# Tuning a minibinder against dynactin subunit 5

The target is dynactin subunit 5 from Ogataea.

Target sequence: MDQWVETSSKNRLHKTCKIKGLKQISLAGRCTICEHCHLNAQLNSIKVGKNSFLEPFVTVDSSKAEVKLGSYTRIGSKSTIGSGAAIGSRVDVGSGCILEPGCVIRDCCVIEDHVRIPANYLVPPFTRVTIESGTLKEYELPPSYRQINEDKLCILEAVGVRVGNNRN

Starting minibinder, 86 residues: MEEIVEEEINGNKVKAIVKEEKDYLLLEIKVTLKDGREYKTTIKYYPKEKKLDVEFNKLERKFSPEARLALYKFLKNYLKRWIERQ

In silico complex, binder last:
């Protein structure tokens, strides 16, 4: 049984996803929305750039303001994206992250697993964000991360892999 | 059956020994940078499941950014070619 819906722009959405406000959700092409993701765009839009990948159990809620994700951006499993969040291109968000409302993450960043980005916080481009001793720390990333983060998504697109349980 | 593949990416050498098993493709990969630093990893690709067994966070700890660039470009190019030949 095919558990995936494919759009004309080659976006792939798992049938277990809960989507509200479908007419306000824009996927620019070759995007993947994995199992059990929840997208709520009843009141404001959710826009996702090309070749972006939402791992299982990701929640995106634009109830209070539009949410934007750029191209070649990965959102790790069980992460949540709050209303008004603006996430750039070639961003790698880890698993279990909380991106609070109105936060801004510029291009080519890495958000490590289980990091909480506070409301309206701005992460500059080419920044790794981690938690050290209970506090949020930022480290510069080399320019190569533009290609490193993009290549991760290109691998996933090329092999048609679904992120989730390992050996099915 | 083994296949040995060697590629050069931005002056860095990638050598892979590719073993076709019953249910997966086993890739034993060595990346050698221009300065001689070497990085090794083993990756499985399950074609029936269309799943690549890779943990990007672990590679980030083990491989320098330049070595990861070479590895990722190699994986993208090689797996695409392998899939197209099937």
């Amino acid at each position: 049984m095919d558990q995936w819906v494919e759009t004309s722009s080659k976006n792939r959405l798992h049938k277990t996803c809960k989507i509200k406000g479908l007419k306000q959700i824009s996927l620019a092409g070759r995007c993947t929305i994995c199992e059990h993701c929840h997208l709520n765009a009843q009141l404001n839009s959710i826009k996702v750039g090309k070749n972006s990948f939402l791992e299982p159990f990701v929640t995106v809620d634009s109830s209070k303001a539009e949410v934007k994700l750029g191209s070649y951006t990965r959102i790790g499993s069980k992460s949540t994206i709050g209303s008004g969040a603006a996430i750039g291109s070639r961003v790698d968000v880890g698993s279990g992250c909380i991106l609070e409302p109105g936060c801004v993450i510029r291009d080519c960043c890495v958000i490590e697993d289980h990091v909480r980005i506070p409301a309206n916080y701005l992460v500059p481009p080419f920044t790794r964000v981690t938690i050290e001793s209970g506090t949020l720390k930022e480290y510069e990333l080399p320019p190569s991360y533009r290609q490193i983060n993009e290549d991760k998504l290109c691998i996933l697109e090329a092999v048609g892999v679904r992120v989730g349980n390992n050996r099915n | 059956m083994e296949e040995i593949v060697e590629e050069e990416i931005n002056g860095n050498k990638v050598k892979a020994i590719v073993k076709e098993e019953k249910d997966y493709l086993l890739l034993e990969i060595k990346v050698t940078l221009k300065d001689g630093r070497e990085y090794k990893t083993t990756i499985k690709y399950y074609p029936k499941e269309k799943k690549l067994d890779v943990e990007f966070n672990k590679l980030e700890r083990k491989f320098s950014p330049e070595a990861r660039l070479a590895l990722y470009k190699f994986l993208k190019n090689y797996l695409k070619r392998w899939i197209e030949r099937q």

Every structure and binding outcome here comes from computational prediction, and none has been measured.

1. Our model estimates that the binder substitutions L52Q and L75D together diminish binding. In the starting design, L75 on helix 2 rests against the target's I155, while L52 on strand 5 grazes the target's I155, V159 and V161. The variant cannot be placed reliably on the target, so its contacts are unknown. Polar side chains probably suit this greasy patch poorly, but neither substitution can be blamed alone. Both are dropped.

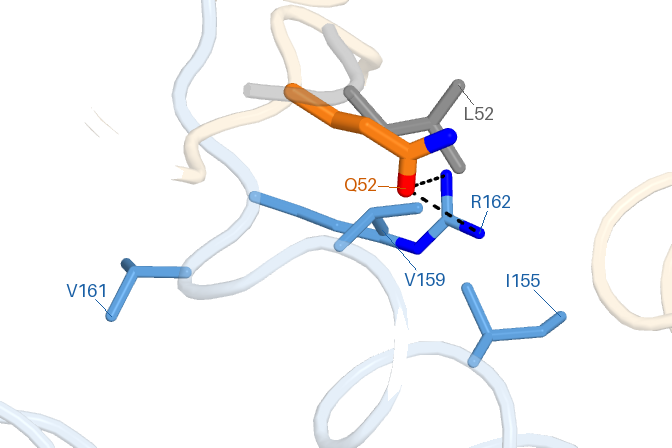
L52Q near target residues I155, V159, V161 and R162, with the old side chain in gray, the new one in orange and the target's residues in blue. These views use one predicted model apiece and draw its polar contacts as dashes; the text goes by what most predictions agree on, which may be fewer bonds.

2. For the F56W variant, the predicted binding affinity improves greatly. Position 56, on the binder's helix 1, lies against the target's K152 with either ring. Tryptophan's broader face may cover more of the lysine's hydrocarbon stem, although the unchanged contact partner does little to explain so large a gain. This becomes the best design so far.

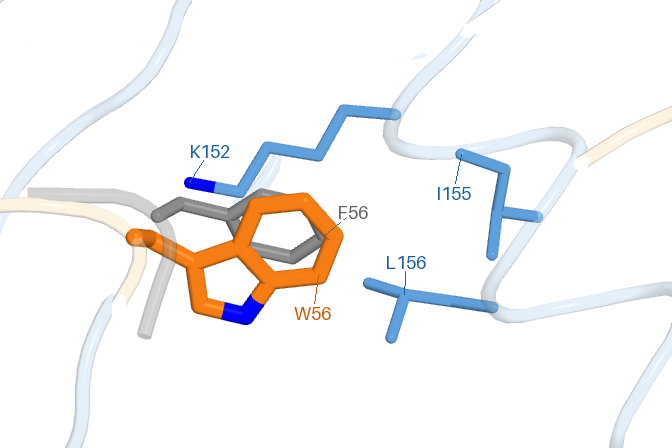
F56W with the target's K152, I155 and L156.

3. With L69G, the binder likely ranks far below the best design so far. L69 on helix 2 sits against the target's Q147 and I148, whereas glycine only brushes I148. Removing the side chain probably uncovers a hydrophobic spot, and glycine's flexibility may also loosen the helix. New packing by the binder's N57 and R68 does not compensate, so leucine stays.

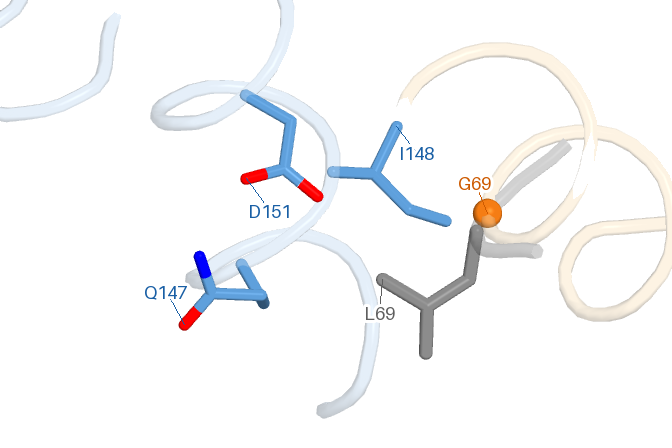
L69G with the target's Q147, I148 and D151.

4. Compared with the best design so far, the binder carrying L75E shows a loss of predicted affinity. Glutamate still reaches the target's I155, as leucine does, but the binder shifts and its P65 loses contact with the target's Y145. Holding a charge against a hydrophobic side chain is probably costly, which would also fit the aspartate in variant 1. L75 is kept.

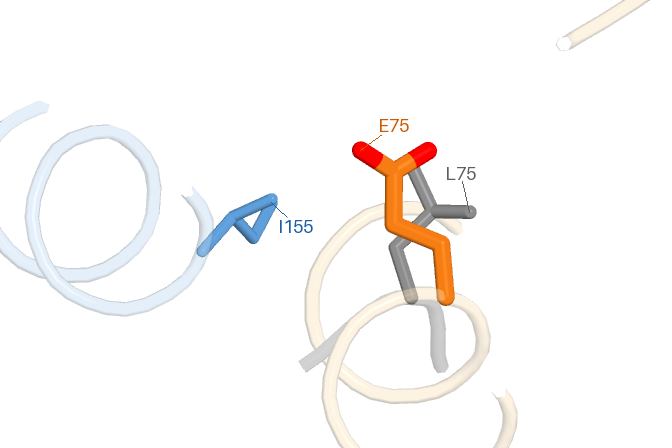
L75E beside the target's I155.

5. Our model estimates that W56F and E60D together diminish binding sharply. On helix 1, the restored phenylalanine touches the target's R74 and L156 as well as K152. The shorter acid at position 60 gives up its packing and salt bridge with the target's R128, pairs with K152 instead, and sits near the target's like-charged D92. Variant 2 suggests that losing tryptophan could explain much of the drop, even though phenylalanine has more neighbors here. The share due to E60D is unknown, and neither change is kept.

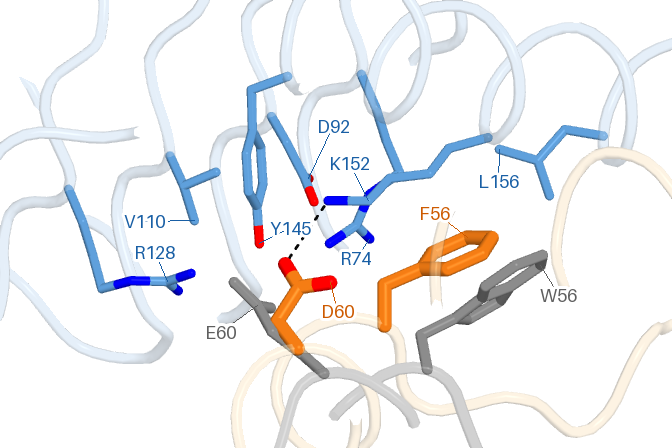
W56F and E60D among target residues including R74, D92, R128, K152 and L156.

6. For the Y45I variant, the computed affinity holds roughly steady. Y45 on strand 4 lies against the target's V159 and hydrogen-bonds to its backbone, while isoleucine keeps only the packing. The binder also shifts: its L79 and I83 leave V159, and L79 meets the target's I155. The hydrogen bond appears dispensable, or else the new contacts offset its loss. Tyrosine remains.

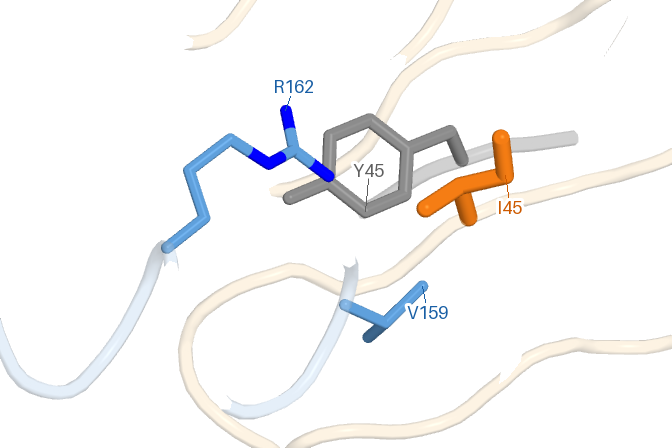
Y45I with the target's V159 and R162.

7. With K50G and E55N, the binder likely ranks above the best design so far. K50 on strand 5 touches the target's G160 and forms a backbone-to-backbone hydrogen bond with V161, while glycine only skims that stretch. Binder position 55, in a loop, makes no lasting target contact before or after. Elsewhere, the binder's K51 gains a salt bridge to the target's E35, and its E60 settles against the target's Y145. Glycine may let the strand fit more comfortably, though this variant cannot separate the two substitutions. Both are carried forward.

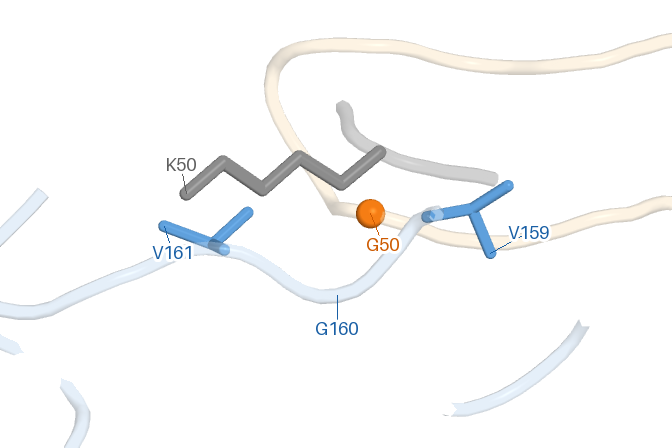
K50G with the target's V159, G160 and V161.

8. Relative to the best design so far, the binder carrying W56E and K73A shows a large loss of modelled affinity. Glutamate replaces tryptophan's packing against the target's K152 and L156 with a salt bridge to K152. On helix 2, alanine gives up K73's salt bridge to the target's D151. The binder's K51 and N57 also lose their links to the target's E35 and D113. A charge pair is plausibly a poor replacement for the large ring, but K73A may contribute too. Both are discarded.

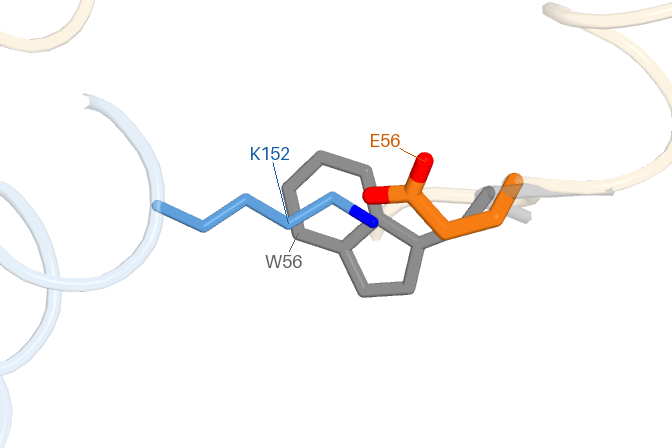
W56E beside the target's K152, with the old binder laid onto the new pose.

9. Our model estimates that G50L greatly diminishes binding. Leucine presses against the target's G160, which glycine hardly touches, and the binder moves. Its K51 loses the salt bridge to the target's E35, and its E60 and P65 lose packing against the target's R128 and Y145, respectively. A side chain here seems to disturb the wider fit, so glycine stays.

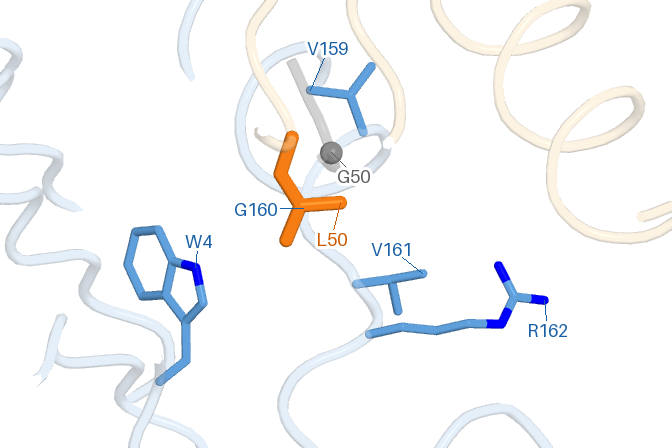
G50L with the target's W4, V159, G160, V161 and R162.

10. For the G50A variant, the predicted affinity declines steeply. Like glycine, alanine makes only glancing contact with the target's V159 and G160, yet the binder's K51 and E60 lose their contacts with the target's E35 and Y145. Since a single methyl group is enough to do this, position 50 may need glycine's tiny size or its freedom to adopt unusual backbone angles. Glycine is retained.

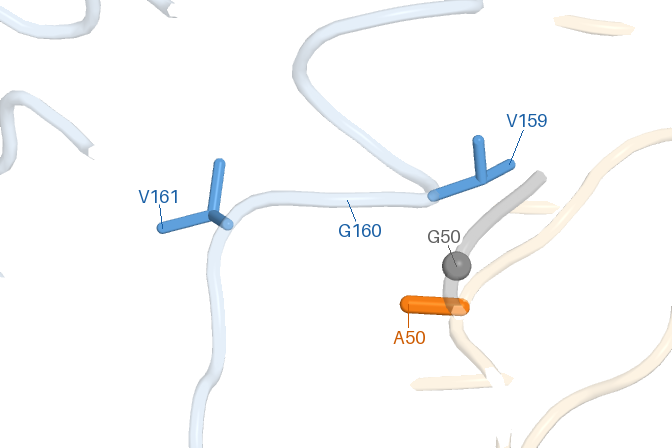
G50A with the target's V159, G160 and V161.

11. With R68L, the binder likely ranks above the best design so far. R68 on helix 2 hydrogen-bonds to the target's Y145, but also holds its positive charge close to the target's K152. Leucine removes that charge and nestles against the target's I148. On helix 1, the binder's W56 and N57 gain packing against the target's R74 and E112, while its E60 parts from the target's R128. Less repulsion and a better hydrophobic match probably outweigh the lost polar contacts. R68L is carried forward.

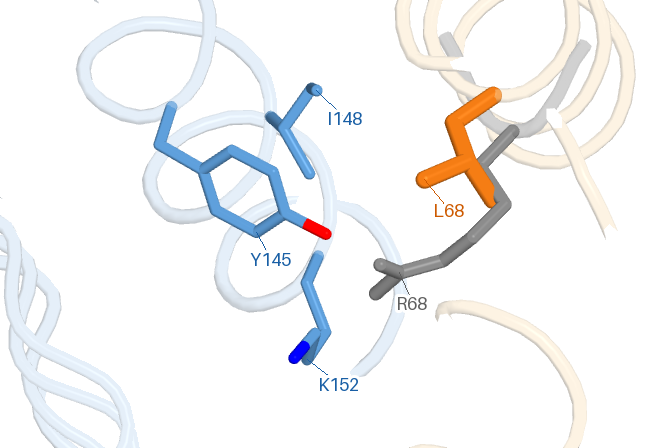
R68L with the target's Y145, I148 and K152.

12. Compared with the best design so far, the binder carrying K48E and K51H shows essentially no change in predicted affinity. Loop position 48 goes from grazing the target's V161 to making a backbone hydrogen bond with the target's N165. Histidine at 51 loses the salt bridge to the target's E35 and finds no steady partner. Unless the two effects cancel, that bridge matters less than variants 7 to 10 might suggest. Both lysines stay.

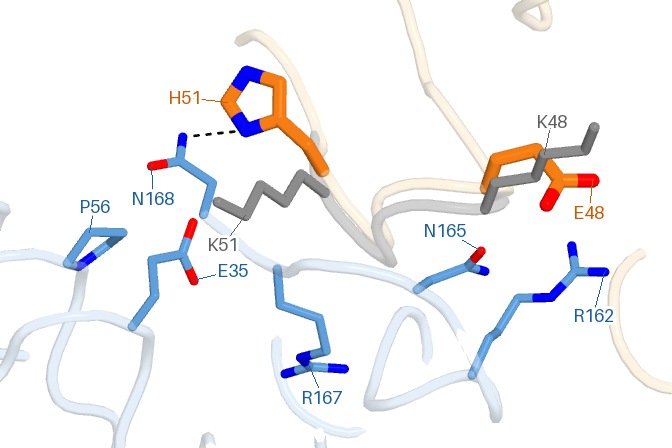
K48E and K51H with the target's E35, P56, R162, N165, R167 and N168.

13. Our model estimates that I83L leaves binding about the same. Either side chain, near the end of helix 2, lies against the target's V159, and the binder's Y45 regains its hydrogen bond to that residue's backbone. This spot seems to accept either hydrophobic shape. The design keeps isoleucine.

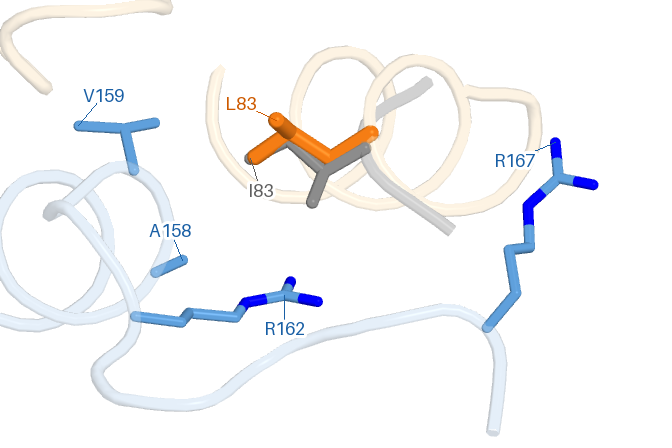
I83L with the target's A158, V159, R162 and R167.

14. For the K73Q variant, the expected affinity holds steady. In the best design so far, K73 no longer forms a salt bridge with the target's D151 and makes only slight contact, as does glutamine. The charge therefore appears to add little in this setting. The substitution is not adopted.

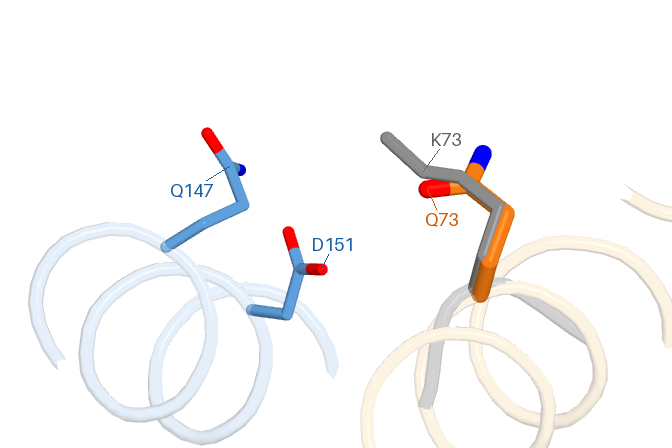
K73Q with the target's Q147 and D151.

15. With L52V, the binder likely ranks alongside the best design so far. Leucine skims the target's I155 and V159, and valine skims L156 and V159. With such light contact, a smaller hydrophobic side chain apparently serves equally well, though this does not show whether the polar glutamine of variant 1 would be tolerated alone. L52 remains.

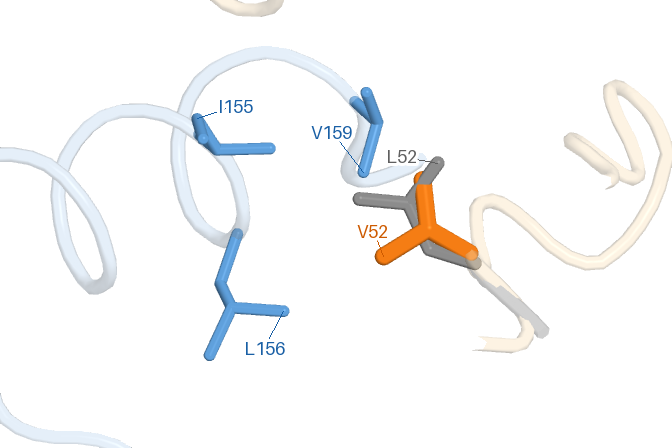
L52V with the target's I155, L156 and V159.

16. Relative to the best design so far, the binder carrying E60A shows no real change in computed affinity. E60 forms a salt bridge with the target's K152 but lies near the target's negatively charged D92. Alanine removes both interactions and only brushes the target's R128 and Y145, while the binder's W56, N57 and P65 pick up extra packing. The gains and losses may roughly balance, and glutamate is kept.

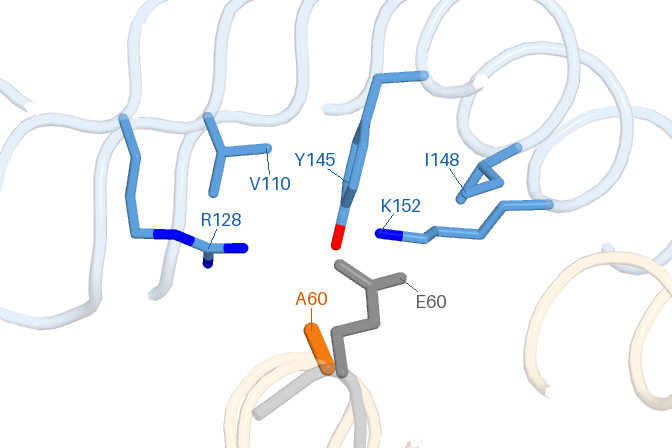
E60A with the target's V110, R128, Y145, I148 and K152.

The best design overall is variant 11, which carries K50G, E55N, F56W and R68L and is predicted to bind far better than the start.

Final sequence: MEEIVEEEINGNKVKAIVKEEKDYLLLEIKVTLKDGREYKTTIKYYPKEGKLDVNWNKLERKFSPEALLALYKFLKNYLKRWIERQ

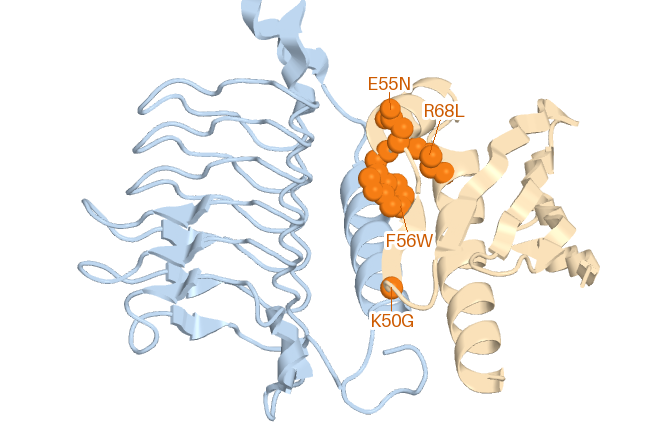
The whole final complex, with the target in pale blue, the binder in pale orange and the side chains that differ from the start as orange spheres.

The predictions favor a binder whose helix 2 presents a hydrophobic face to the target's I148, I155 and V159. Leucines at binder positions 68, 69 and 75 have the clearest support, and position 83 accepts isoleucine or leucine. The binder's Y72 and L79 extend this face, and its K76 pairs with the target's D151, though no variant tests those three. Away from that helix, the predictions favor tryptophan at binder position 56, against the target's K152 and R74, and glycine at 50, beside the target's V159 to V161.

They disfavor an acid at binder position 75, arginine at 68, glycine at 69, a smaller ring at 56, and even alanine in place of G50. Binder positions 45, 48, 51, 52, 60 and 73 each tolerate at least one substitution, so the modelled affinity seems to depend more on well-fitted hydrophobic packing than on any one of the salt bridges or hydrogen bonds tested.